Client: Which surface does the binder cover? The target is a transcriptional regulator from Lactiplantibacillus, possibly just one domain of it, and the binder is a 71-residue minibinder.

Target sequence: MKGELVVKSELNKSALAYLDDLYGEYRHLNNIIASTKIALATDYNHEVDENTSGSKSNRISRPQETIMIRYDSSPKLEFYEKVKKGIEDSLLCMTNEQKYIFKLRYDSNDYYDWETVGDIAGEKFIGKPYSHSGIYKKRYKMLELLGKKIGFC

Starting binder: SEMTEEEQRRRSGFARFFARYFDLDLKAREGRLTEEERREYERMKAEAGEVFREMKRFRRAVEERIRREAQ

Consultant: It covers a stretch from the target's Tyr100 to Ser131, made of helices and loops that mix tyrosines and aliphatic side chains with many charges. Two binder helices face it. All structures and outcomes here are computed, not measured, with each effect inferred by comparing predicted interfaces. Every mutant is a changed binder, judged against the template, meaning the best design so far.

Client: What happens with alanine in place of Ser12 and glutamate in place of Leu26?

Consultant: The pair is predicted to be strongly deleterious. In the template's first helix, Ser12 hydrogen-bonds to the target's Glu123 and Leu26 rests against its Lys103. Alanine cannot make that bond, and glutamate replaces a greasy surface with a charge. No reliable pose emerges, so the blame cannot be divided.

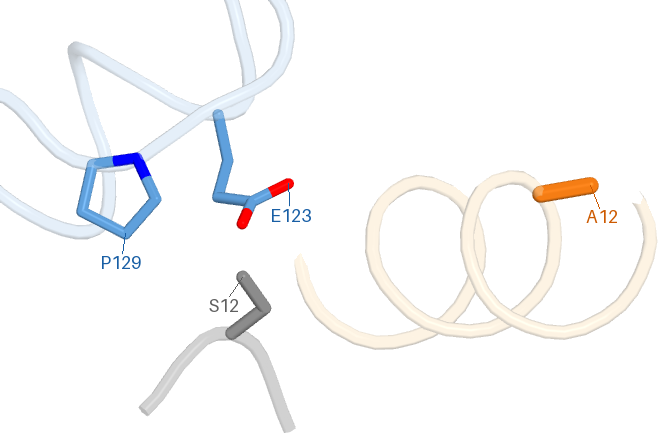
Alanine in place of Ser12, overlaid on the template's pose near the target's Glu123 and Pro129, with the old side chain gray, the new one orange and target residues blue. Only one of the repeated predictions is pictured each time, with dashes for its possible hydrogen bonds; a bond that most other predictions lack is treated as absent in the text.

Client: And glutamate in place of Phe22, with lysine in place of Leu26?

Consultant: This mutant ranks far worse. Phe22 lies against the target's Tyr100, Lys103, Leu104, Ser108 and Tyr112. Putting a charge in that largely nonpolar patch is probably costly, and Lys26 might repel the target's Lys103, but there is no dependable pose to check.

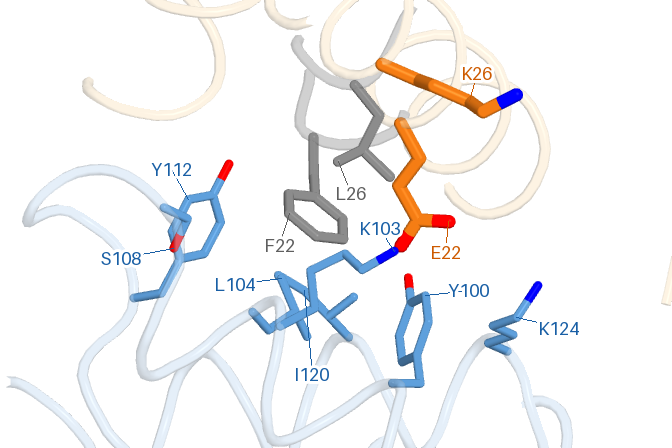
Glutamate in place of Phe22 and lysine in place of Leu26, overlaid on the template's pose near the target's Tyr100, Lys103 and Leu104.

Client: How about glutamate in place of Tyr21 and proline in place of Lys56?

Consultant: Together they are predicted to be neutral. Tyr21 packs against the target's Tyr111, whereas Glu21 sits near the like-charged Asp110. In the binder's second helix, proline gives up Lys56's salt bridge to Asp113. Some other packing goes too, but the binder's Asp23 gains contacts with the target's Tyr100 and Lys124, which may compensate. The template stays.

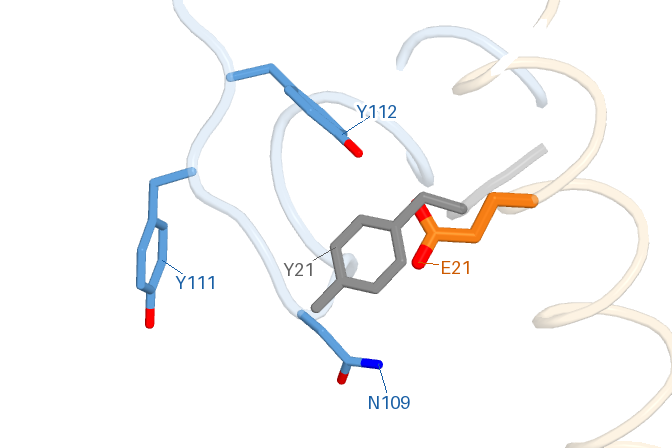
Glutamate in place of Tyr21, beside the target's Asn109, Tyr111 and Tyr112.

Client: What about tyrosine in place of Ser12 and glutamine in place of Phe22?

Consultant: Expect a much weaker binder, with no trustworthy pose. Tyrosine is far bulkier than the serine that bonds to the target's Glu123, and glutamine offers a polar amide where a ring meets Tyr100 and Leu104. Either could be responsible.

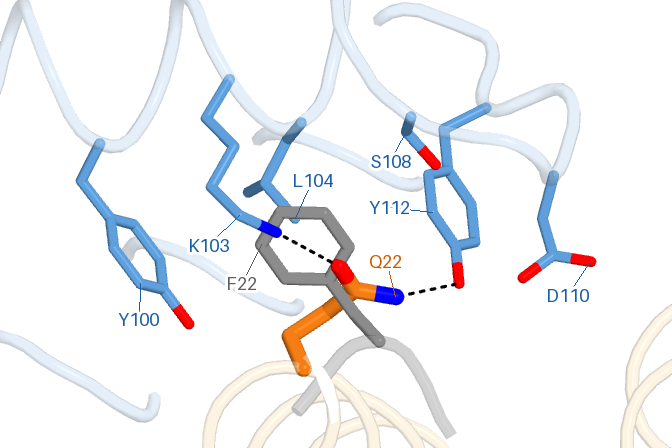
Glutamine in place of Phe22, with the target's Tyr100, Lys103, Leu104 and Tyr112.

Client: Suppose we put glutamate in place of Gln8?

Consultant: That is predicted to be beneficial, and it becomes the template. Neither side chain at this first-helix position touches the target consistently, so direct contacts do not explain the gain. Elsewhere, the binder's Asp23 forms a salt bridge with the target's Lys124 and its Arg59 packs against Thr116, while its Phe18 and Tyr21 lose packing on the loop tyrosines.

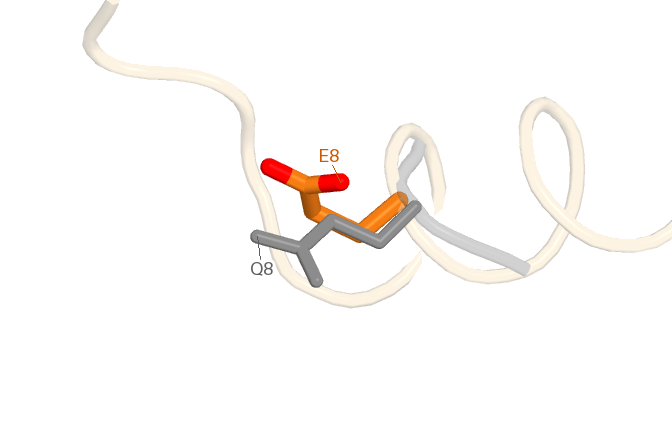
Glutamate in place of Gln8, with no target residue near enough to draw.

Client: With Glu8 kept, what about isoleucine in place of both Arg11 and Arg59?

Consultant: The mutant ranks far worse. Arg11 pairs with the target's Asp119, leans on Pro129 and hydrogen-bonds to the backbone of Tyr130. Arg59, from the second helix, pairs with Asp113 and Asp119 and bonds to Thr116. Isoleucine supplies neither charge nor side-chain hydrogen bonds, which plausibly explains why no convincing pose remains.

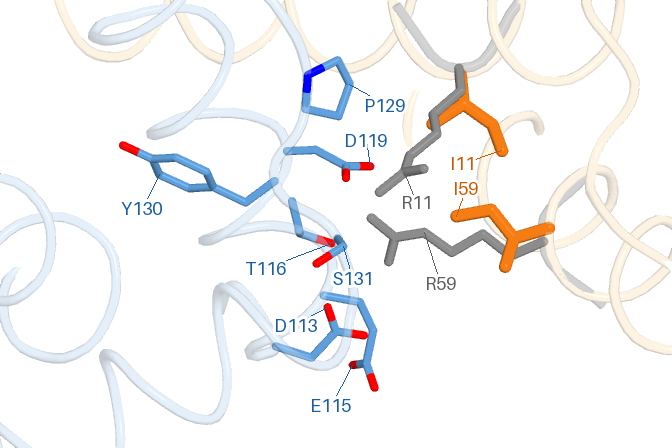
Isoleucine in place of Arg11 and Arg59, overlaid on the template's pose near the target's Asp113, Asp119 and Tyr130.

Client: And methionine in place of Phe22, with arginine in place of Asp23?

Consultant: The prediction is strongly deleterious, and the pose is uncertain. Methionine stays nonpolar but lacks the flat ring that meets the target's Tyr100, Lys103 and Leu104. Arginine reverses the charge that pairs with its Lys124. Their effects cannot be separated.

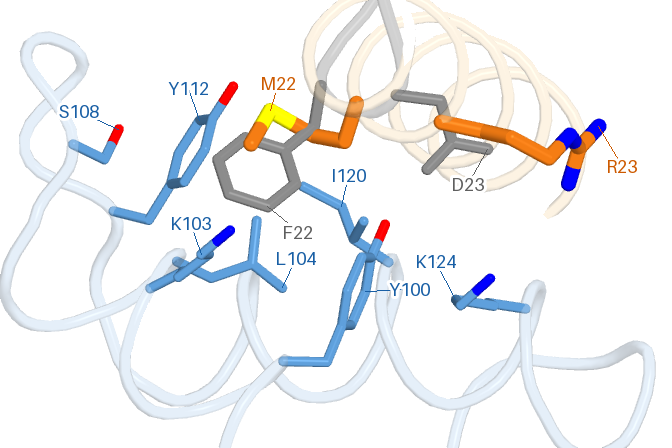
Methionine in place of Phe22 and arginine in place of Asp23, with the target's Tyr100, Leu104 and Lys124.

Client: What does tryptophan in place of Phe22 do alone?

Consultant: It is expected to give a much weaker binder. Tryptophan keeps the target's Leu104 and touches Ser108, but loses Tyr100 and Lys103. Since this is the only change, it suggests that the patch needs a particular size and shape, and that being aromatic is not enough.

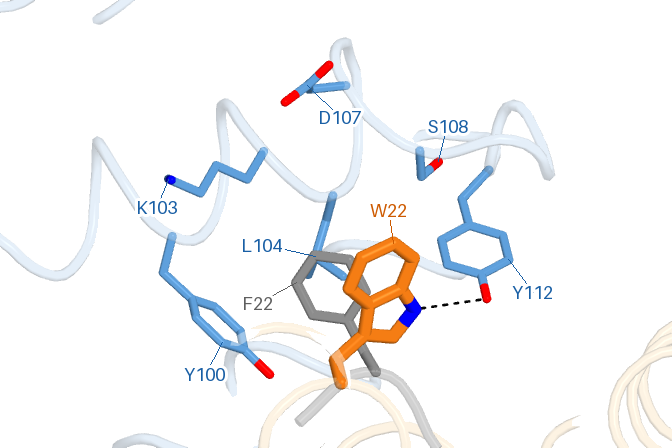
Tryptophan in place of Phe22, among the target's Tyr100, Lys103, Leu104 and Ser108.

Client: And tryptophan in place of Phe22 together with histidine in place of Leu26?

Consultant: That also ranks far worse than the template. Leu26 only grazes the target's Tyr100 and Lys103 by now, and the mutant has no credible pose. Trp22 is already damaging in the predictions, so we learn little about histidine.

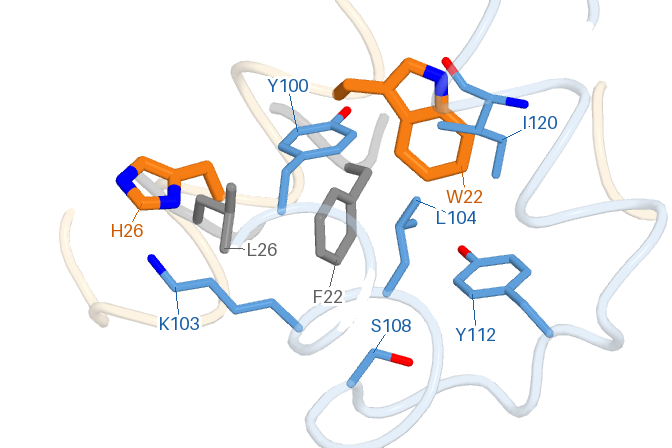
Tryptophan in place of Phe22 and histidine in place of Leu26, overlaid on the template's pose near the target's Tyr100, Lys103 and Leu104.

Client: How does alanine in place of Arg16 fare?

Consultant: It is predicted to be strongly deleterious. Arg16, in the first helix, lies against the target's Glu123, and alanine makes no lasting contact. The binder shifts, and its Arg59 stops packing on the target's Thr116. A long, positive side chain here may help hold the binder in position.

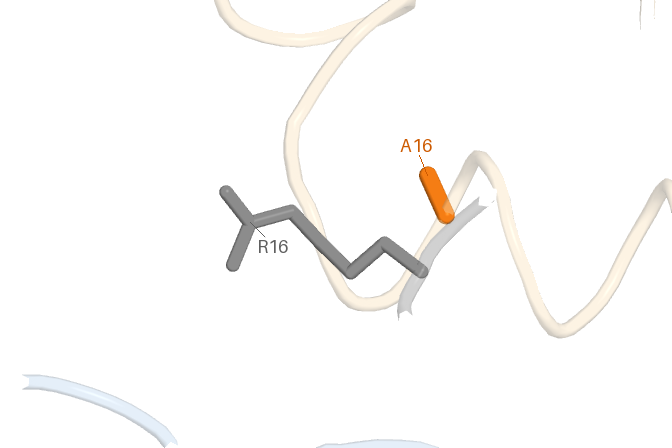
Alanine in place of Arg16, with the template overlaid on the new pose and no target residue close enough to draw.

Client: What about tyrosine in place of Ala19 and lysine in place of Arg59?

Consultant: A much weaker binder is expected, with no reliable pose. Ala19 sits against the target's Glu123, where a tyrosine may be too large. Lysine keeps Arg59's charge but has fewer ways to bond with Asp113, Thr116 and Asp119. Neither change is tested alone.

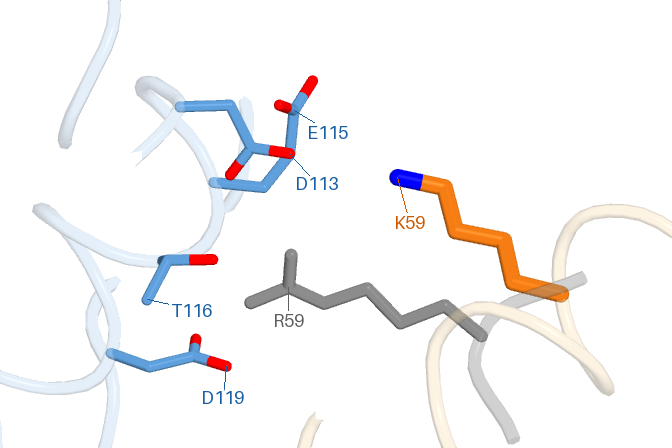
Lysine in place of Arg59, overlaid on the template's pose near the target's Asp113, Glu115, Thr116 and Asp119.

Client: And valine in place of Ala19, with lysine in place of Met55?

Consultant: This mutant ranks better and becomes the template. Valine extends alanine's contact with the target's Glu123 to Ile120 and Lys124. In the second helix, lysine keeps methionine's packing on Thr116, hydrogen-bonds to it and forms a salt bridge with Asp119. The binder's Arg16 now pairs with Glu123, though its Lys56 and Arg59 lose salt bridges to Asp113 and Asp119, respectively. Fuller packing and a well-placed charge could both contribute.

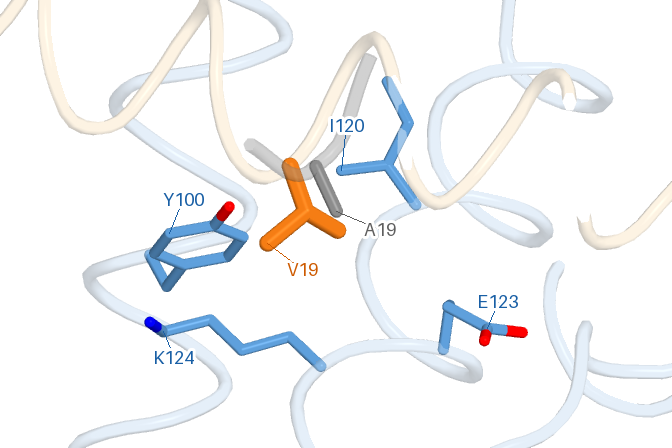
Valine in place of Ala19, with the target's Tyr100, Ile120, Glu123 and Lys124.

Client: Building on Glu8, Val19 and Lys55, what about histidine in place of Ser12 and threonine in place of Lys55?

Consultant: The pair is predicted to be strongly deleterious. Histidine preserves serine's hydrogen bond to the target's Glu123 and adds packing. Threonine hardly reaches Thr116 and loses the salt bridge to Asp119, although the binder's Arg59 picks that partner up. Losing lysine looks the likelier cause, but histidine is not cleared.

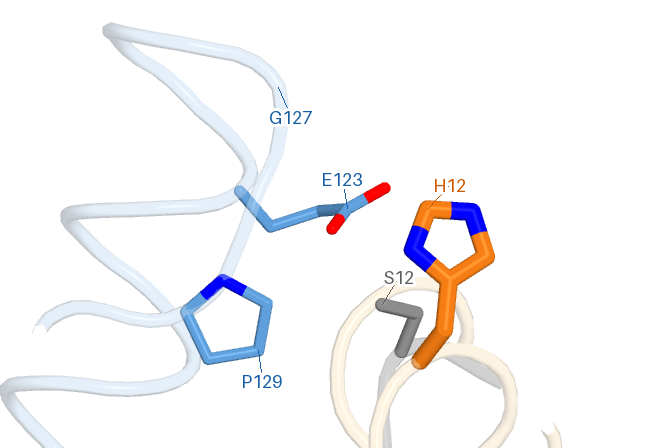
Histidine in place of Ser12, near the target's Glu123, Gly127 and Pro129.

Client: And tyrosine in place of Asp23, with isoleucine in place of Arg59?

Consultant: It ranks far worse. Asp23's salt bridge to the target's Lys124 disappears, as do Arg59's links to Asp113 and Thr116. Neither replacement finds a stable partner, and the binder moves, taking its Val19 off Lys124. Losing polar contacts on both helices at once may be too much.

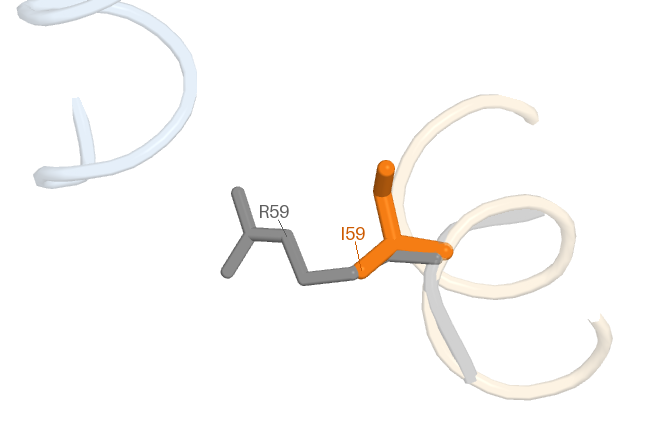
Isoleucine in place of Arg59, with the template overlaid on the new pose and no target residue within drawing range.

Client: What about valine in place of Phe22 and tryptophan in place of Tyr41?

Consultant: This is expected to be a much weaker binder. Valine still touches the target's Tyr100 and Leu104 but no longer Lys103. Tyr41, in the second helix, only brushes Asn109, and tryptophan has no consistent contact. The binder's Tyr21 and Phe52 also leave the target's Asp110. Valine may underfill the patch, though its effect is not isolated.

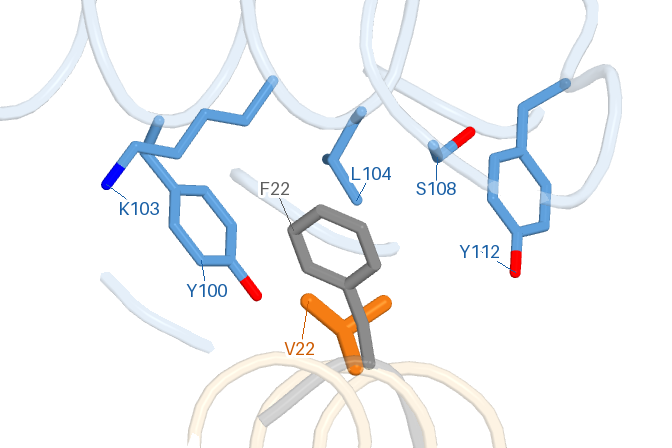
Valine in place of Phe22, among the target's Tyr100, Lys103 and Leu104.

Client: And asparagine in place of Ala15, with proline in place of Val19?

Consultant: The prediction is strongly deleterious. Ala15 fits against the target's Asp119 and Glu123, while asparagine keeps only Asp119. Proline retains valine's contacts with Ile120 and Glu123 but loses Lys124. Despite some new packing elsewhere, the binder's Arg11 loses its backbone bond to Tyr130 and its Arg16 stops packing on Glu123. Proline may distort the helix, and asparagine may crowd a tight spot.

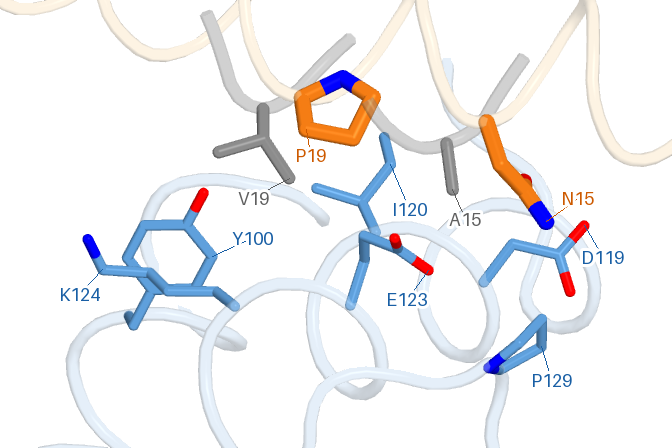
Asparagine in place of Ala15 and proline in place of Val19, near the target's Asp119, Ile120, Glu123 and Lys124.

Client: What happens with tyrosine in place of Arg59?

Consultant: It is predicted to be neutral, so the template stays. Tyrosine trades arginine's links to the target's Asp113 and Thr116 for a hydrogen bond to Asp119. A positive charge here therefore seems dispensable, at least with Lys55 present, and the earlier losses involving Arg59 may owe much to the accompanying changes.

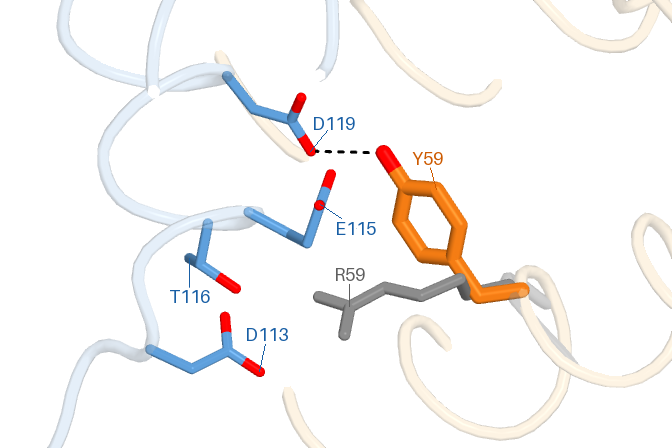
Tyrosine in place of Arg59, beside the target's Asp113, Glu115, Thr116 and Asp119.

Client: Which design is best overall?

Consultant: The one with glutamate in place of Gln8, valine in place of Ala19 and lysine in place of Met55. It ranks far better than the start, and its interface is predicted with confidence.

Final binder: SEMTEEEERRRSGFARFFVRYFDLDLKAREGRLTEEERREYERMKAEAGEVFREKKRFRRAVEERIRREAQ

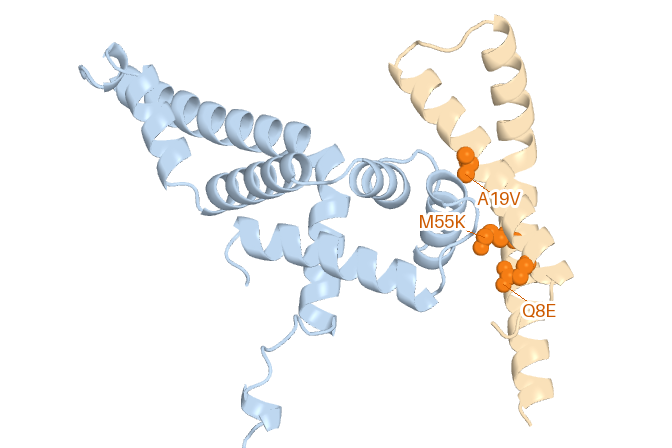
The final complex, with the target pale blue, the binder pale orange and the side chains that differ from the start as orange spheres.

Client: So what does this target want from a binder?

Consultant: The predictions favor a nonpolar center bordered by matched charges. The binder's Phe22 suits the target's Tyr100, Lys103 and Leu104, and every mutant replacing it ranks far worse, though only tryptophan is tested alone. Phe18, Ala15 and Val19 complete the packing around the target's Ile120 and Glu123, with compact side chains apparently preferred at the latter two positions.

The acidic face of that target helix favors long, positive partners: Arg16 for Glu123, and Arg11 and Lys55 for Asp119. Arg16 has the clearest individual support. The binder's Ser12 also bonds to Glu123, its Asp23 pairs with Lys124 and its Arg29 with Asp107. Binder position 59 accepts arginine or tyrosine, both able to donate hydrogen bonds, and Glu8 is favored without any direct contact.

The predictions argue against replacing Phe22 or trimming Arg16. With less certainty, since those changes come in pairs, they also disfavor tyrosine or proline at binder position 19, a larger residue at 15, and removing the charges that face the target's Asp119 and Lys124.